# Reading a nanobody interface on ribonuclease VapC

The target was VapC, a bacterial ribonuclease of the kind found in toxin–antitoxin systems. The binding site lay mostly on its helices, with a short loop alongside. All structures and binding outcomes described here were predicted by computation, and none came from an experiment.

Target sequence: MYLLDTNVVSELRRASRADPRVLAWAHGVPTAALFISVITLLELEKGVLLAERRDPIQGAMLRAWLSGQVEPSFADRTLVIDAATAKRCAALHVPNPRPDRDSLIAATALEHGFAVVTRNVADFAGTGVAVLDPWLS

Starting nanobody: QVQLQESGGGLVQAGGSLRLSCAASGTTFPPLAMGWYRQAPGKERELVAGILLGGSAGYADSVKSRFTISRDNAKNTVYLQMNSLKPEDTAVYYCAAIVPSPLPGFYWGQGTQVTVSS

Structure prediction before any mutation:
């Protein structure tokens, strides 16, 4: 089971322009094994809101992608931050704090026994979460 | 599987018109959104026009009032009517579509060349 970091979902949006190693990895994994965190949903929504301000037509296309593809595709596979995950996240900040987004994603993956799939492997170093970089093939 | 096929590109004199078509196949539902992008040599691919399933359309500033996007949901086809063409409109034009799919991503056509001579 895999928790996709935001950079992986953003790469998949590029489709034929995406890195072919990322595409090959994603097509080789059962769809039922692919999950996202609410933190990824937050980051994608923020990016769409920014695009809607800067370039309304591009924003509308990204909104259709987020609301019409991403959200329905992950409707049953979007992991929330519950109390157990929050406590696990807190432990990742002691003794050494780290950025909240990284610790929330790592704690979500640890709580479910999932691997984090990301370009930014170093962001998850020392968390004890299994990490996969699909750009390395 | 979803496939997009563009047609209608070609060579035209400045001030002329072209109509691009893009048919989506391999889906039982109309695409949620369709758009036309273009890429000139040495430049980034840019969104030219987009249209949502409900018919709401938008345009890049550089083509407003000259280009019109429309869709025929019965044929899963999007059109780009390009009037008053300028040499700076010369590019490869790509159709893009957003359909429900197990992996989120845009579907792209292979592109059609539009060349506007001065």
């Amino acid at each position: 089971m895999y928790l996709l970091d935001t950079n992986v979902v953003s790469e998949l949006r590029r489709a034929s322009r995406a890195d072919p190693r990322v595409l090959a990895w994603a097509h080789g994994v059962p769809t039922a094994a692919l999950f996202i965190s609410v933190i990824t949903l937050l980051e994608l929504e923020k990016g769409v809101l920014l695009a809607e301000r800067r370039d309304p037509i591009q924003g509308a296309m990204l909104r259709a992608w987020l609301s019409g593809q991403v959200e329905p595709s992950f409707a049953d596979r979007t992991l929330v931050i519950d109390a157990a995950t929050a406590k696990r996240c807190a432990a990742l900040h002691v003794p050494n704090p780290r950025p909240d987004r990284d610790s929330l994603i790592a704690a979500t993956a640890l709580e479910h026994g999932f691997a984090v799939v990301t370009r930014n492997v170093a962001d998850f170093a020392g968390t004890g979460v299994a990490v996969l970089d699909p750009w390395l093939s | 599987q979803v496939q997009l096929q563009e047609s209608g590109g070609g060579l035209v004199q400045a001030g002329g018109s072209l109509r691009l078509s893009c048919a989506a196949s391999g889906t039982t539902f109309p695409p949620l959104a369709m758009g036309w992008y273009r890429q000139a040599p040495g430049k980034e691919r840019e969104l030219v026009a987009g249209i949502l399933l409900g018919g709401s359309a938008g345009y890049a500033d550089s083509v407003k009032s000259r280009f019109t996007i429309s869709r025929d949901n019965a044929k899963n086809t999007v059109y780009l009517q390009m009037n008053s063409l300028k040499p700076e409109d010369t590019a490869v034009y790509y159709c893009a579509a957003i359909v429900p799919s197990p992996l989120p991503g845009f579907y792209w056509g292979q592109g059609t060349q539009v060349t506007v001579s001065s």

Residues are numbered sequentially along each chain, without an antibody numbering scheme, and belong to the nanobody unless assigned to the target.

In the starting model, the third binding loop, CDR3, lay against target residues including M61, W65 and F74, and its backbone formed hydrogen bonds with target R13, Q69 and S73. CDR1 and the framework added further packing. Each candidate carried one mutation and was compared with the baseline, the best design up to that point.

## CDR3 and neighbouring CDR1

The first candidate, P102Y in CDR3, scored below the baseline. Proline only grazed target T31 and S73, and the larger tyrosine did no more. Although P104 gained packing against target S73, losing proline's rigidity may have cost more.

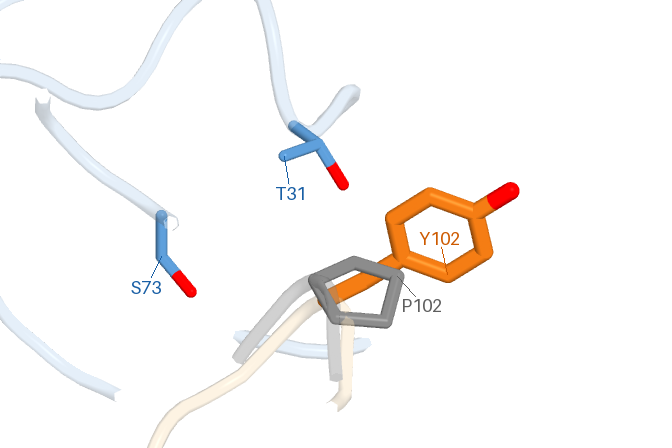
P102Y near target T31 and S73, with the old side chain in gray, the new one in orange and target residues in blue. Here and below, any dashes link polar atoms that lie close in one sampled model; only those that persist from model to model count as bonds in the text.

With G35S in CDR1, the score was essentially unchanged, and glycine was retained. Both residues had only marginal contact with target M61, suggesting that serine was too small to add useful packing.

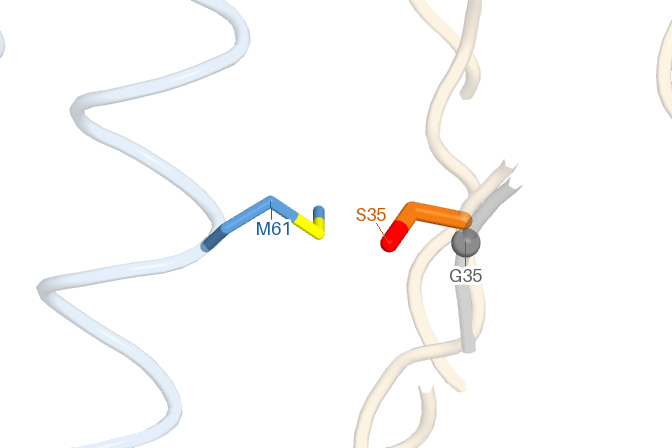
G35S beside target M61.

V99I in CDR3 improved the modelled interface and became the baseline. Isoleucine kept valine's backbone hydrogen bond to target Q69, so that contact did not explain the gain. The extra carbon may have helped support the loop.

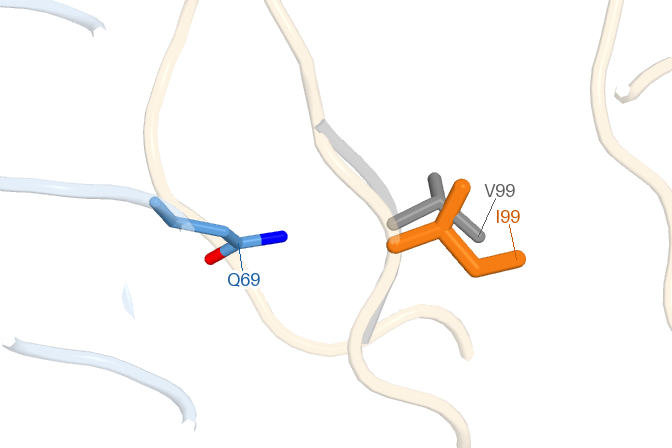
V99I with target Q69.

## CDR2 and the aromatic contact of CDR3

G50W in CDR2 scored far below the baseline. Glycine had scarcely reached target I57 and M61, whereas tryptophan packed against target I57, A60 and M61 and hydrogen-bonded to that isoleucine's backbone. F106 also gained contact with target M61, but P104 lost its packing on target Q69. The bulky ring may have won its contacts by disturbing the fit of CDR3.

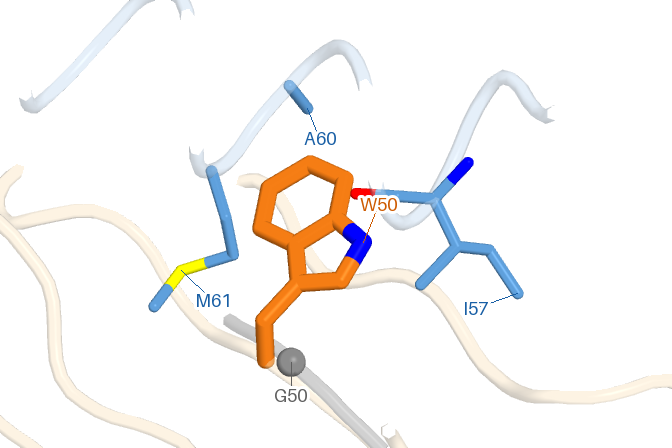
G50W among target I57, A60 and M61.

F106R in CDR3 was expected to reduce affinity greatly. Phenylalanine had rested against target R13 and W65, with a backbone-to-backbone hydrogen bond to the former. The mutant could not be placed reliably, plausibly because it exchanged aromatic packing for a positive charge beside a target arginine.

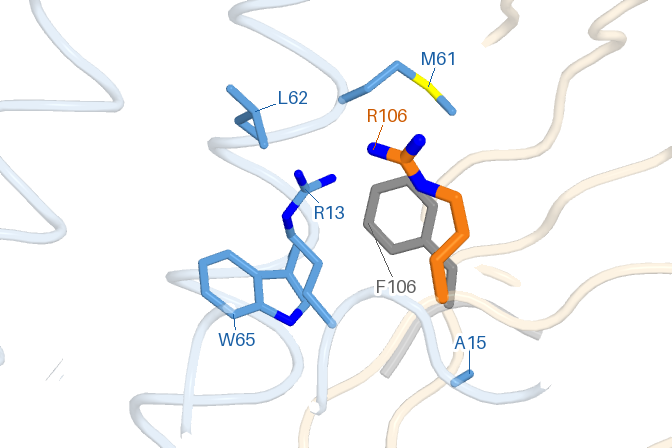
F106R with target R13, M61 and W65.

Under G58I in CDR2, the modelled interface deteriorated sharply. Isoleucine turned a faint contact with target I57 into packing, but framework residue W108 lost the hydrogen bond it made in the baseline to the backbone of target R14.

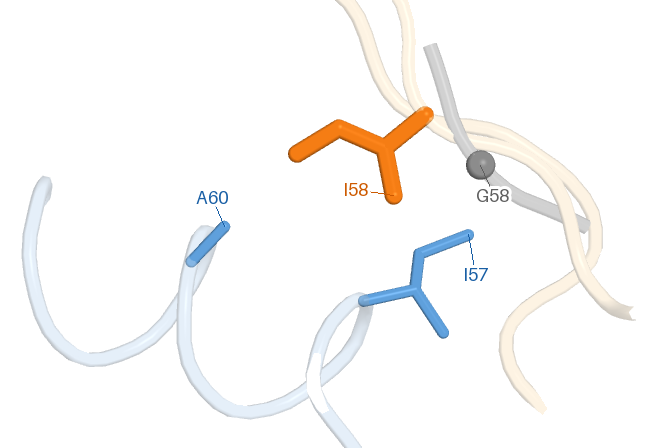
G58I near target I57 and A60.

G58D, at the same position, was inferior by the score. Aspartate also packed against target I57. Since both a hydrophobic and a charged replacement fared worse, glycine's small size or backbone freedom probably mattered here.

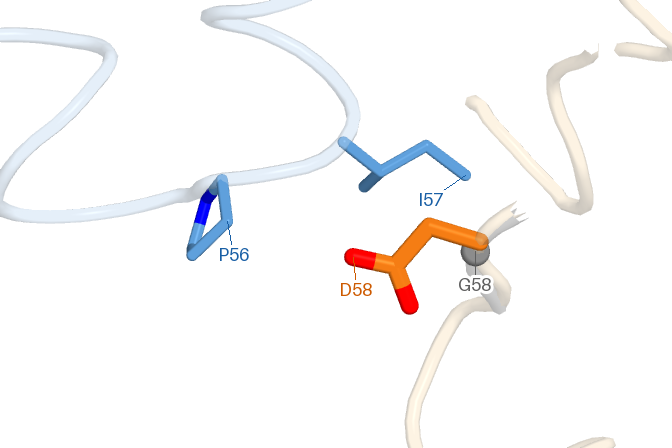
G58D near target P56 and I57.

## Where CDR1 and CDR3 met the target helices

G35D in CDR1 scored far below the baseline. Where glycine had just brushed target M61, aspartate left the complex without a dependable predicted arrangement. Burying a charge beside a hydrophobic methionine was a likely penalty, one that neutral serine had avoided.

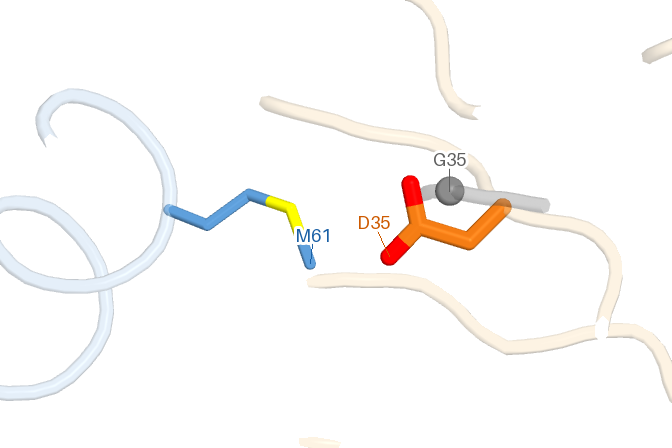
G35D beside target M61.

For S101I in CDR3, a large reduction in affinity was predicted. Serine's backbone had hydrogen-bonded to target S73, and the mutant's placement was uncertain. Even a backbone contact can depend on the side chain, and branched isoleucine may not have suited the loop's shape.

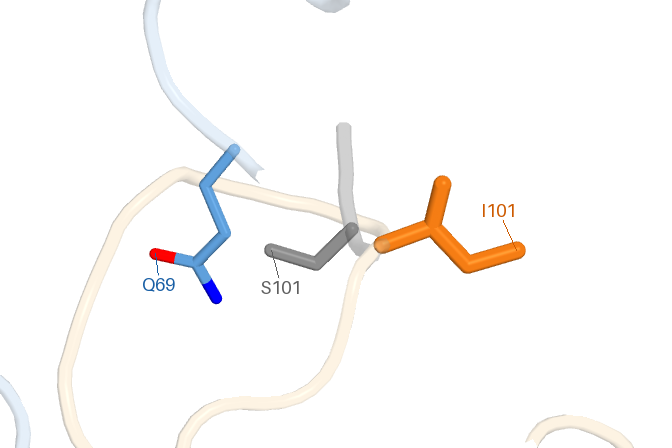
S101I with target Q69.

The modelled interface deteriorated with A33F in CDR1. Phenylalanine packed against target M61 as alanine had, and F106 joined it there. However, L47 lost its packing against target Q58 and W108 its hydrogen bond to target R14, suggesting that the added bulk shifted the framework.

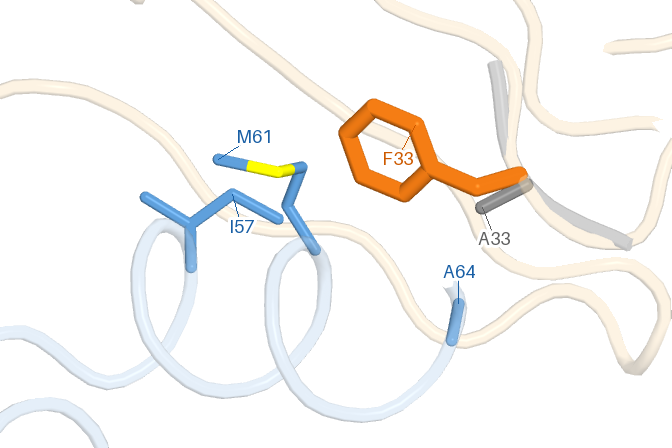
A33F among target I57, M61 and A64.

I98W in CDR3 was far inferior by the score. Isoleucine had nestled among target M61, A64, W65 and Q69, while tryptophan yielded no trustworthy binding geometry. The space was probably too tight for its double ring.

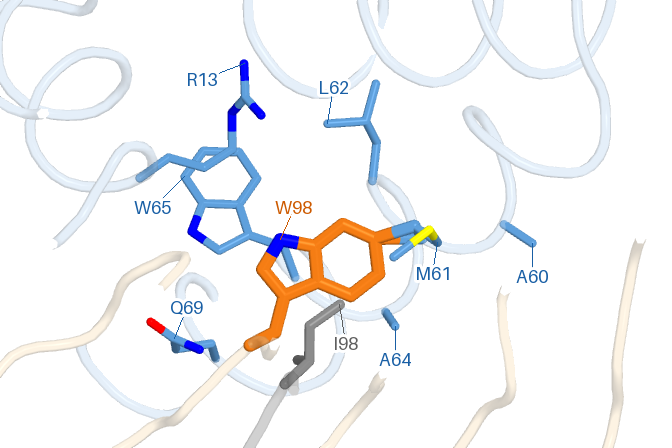
I98W with target residues including M61, A64, W65 and Q69.

P102K in CDR3 scored below the baseline. Like proline, lysine barely reached target T31 and S73. Y37 gained a hydrogen bond to target Q58 and F106 gained packing against target M61 and L62, but W108 lost its bond to target R14. Loss of proline's rigidity was again a possible cause.

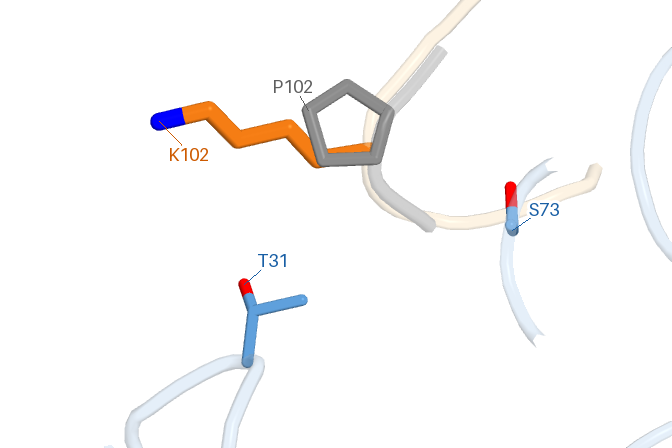
P102K near target T31 and S73.

L32D in CDR1 was expected to reduce affinity substantially. Leucine had covered target G68, which aspartate hardly touched. W108 also lost packing against target R17, although Y37 gained a hydrogen bond to target Q58 and F106 contacted target M61. The flat patch that glycine leaves on a helix probably suited a hydrophobic partner better than a charge.

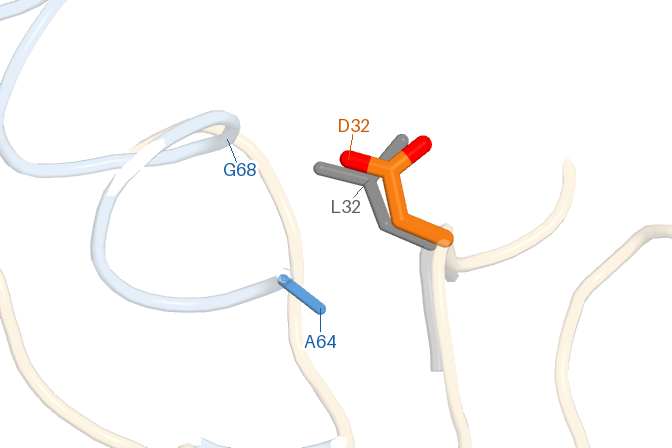
L32D beside target A64 and G68.

## Along the CDR3 loop

P102Y, now made on the baseline carrying V99I, scored far below it. This time tyrosine went beyond proline's light contacts, packing against target T31 and making a backbone hydrogen bond to target S73. These gains did not explain the result, which again suggested a structural role for proline.

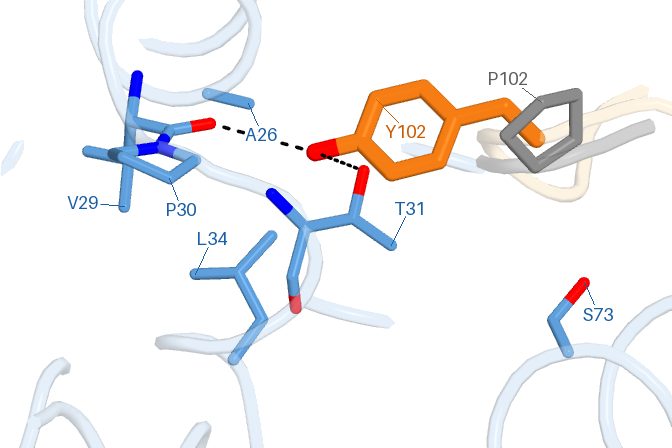
P102Y with target residues including T31, L34 and S73.

I98L was inferior to the baseline by the score. Leucine kept the contacts with target A64, W65 and Q69 but lost target M61, which F106 picked up. The hydrogen bonds from S101 to target S73 and from W108 to target R14 disappeared. Because leucine and isoleucine are the same size, branching apparently mattered here as well as bulk.

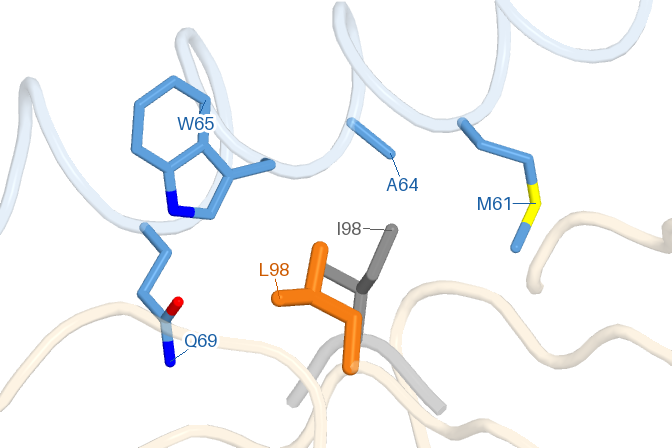
I98L among target M61, A64, W65 and Q69.

With G105D, the modelled interface deteriorated severely. Glycine's backbone had hydrogen-bonded to target Q69, and the mutant could not be positioned with confidence. Aspartate may have lacked room or been unable to adopt glycine's backbone angles.

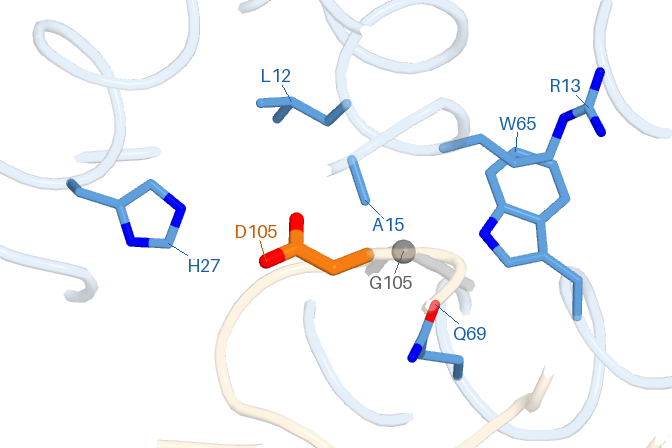
G105D with target residues including R13, W65 and Q69.

P100N scored far below the baseline. Proline had lightly touched target G68, while asparagine made no consistent contact. Y37 gained a hydrogen bond to target Q58 and F106 packed against target M61 and L62, but S101 and W108 lost their bonds to target S73 and R14, respectively. Proline probably served to hold its neighbours in place.

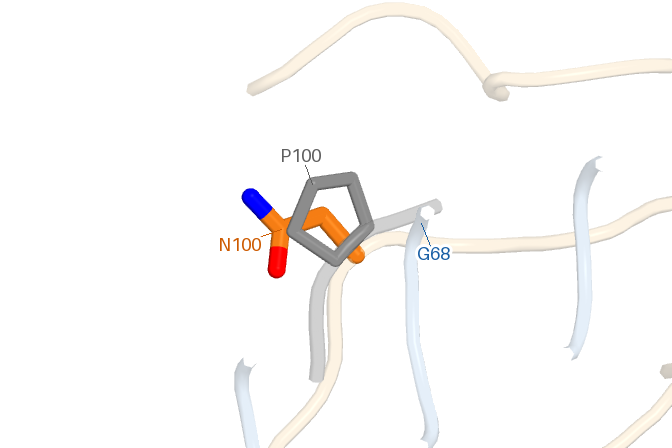
P100N near target G68.

## CDR1 opposite target M61

G35M was expected to enhance affinity and became the baseline. Methionine packed against target M61, which glycine had scarcely reached, and L52 in CDR2 gained packing there too. A long, flexible, nonpolar side chain seemed to fill a space for which serine was too short and aspartate too polar.

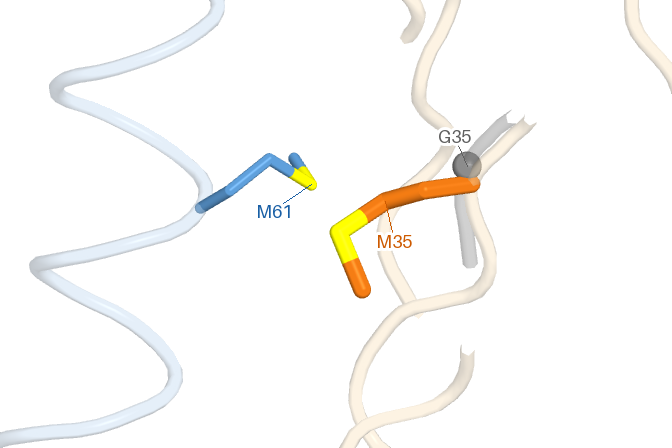
G35M beside target M61.

## What this VapC surface wants from a binder

The best design combined V99I and G35M. It scored far above the starting nanobody, and its interface was predicted with confidence.

Final nanobody: QVQLQESGGGLVQAGGSLRLSCAASGTTFPPLAMMWYRQAPGKERELVAGILLGGSAGYADSVKSRFTISRDNAKNTVYLQMNSLKPEDTAVYYCAAIIPSPLPGFYWGQGTQVTVSS

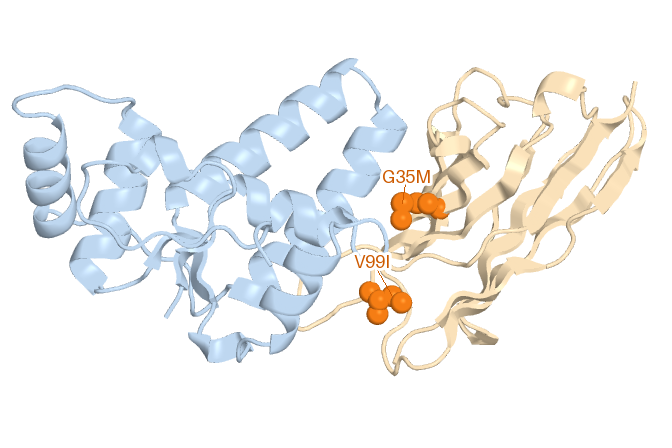
The final complex, with the target in pale blue, the nanobody in pale orange and the side chains changed by G35M and V99I as orange spheres.

The predictions favored closely fitted hydrophobic packing around target M61: a small alanine at nanobody position 33, methionine at 35, leucine at 52 and isoleucine at 98. They also favored L32 over target G68 and aromatic F106 against target R13 and W65. Framework residues L47 and W108 extended the interface, though neither was varied.

In CDR3, the predictions favored isoleucine at 99 and small residues at 101 and 105, whose backbones bonded to target Q69 or S73, while P104 packed against target V70 and F74. They also favored keeping P100 and P102, and G50 and G58 in CDR2, despite their sparse contacts.

The changes to avoid, by these predictions, were aspartate or arginine at the hydrophobic contacts, large rings at 33, 50 or 98, and replacement of the prolines at 100 or 102. Added contacts alone were a poor guide, since several candidates gained them and still scored below the baseline.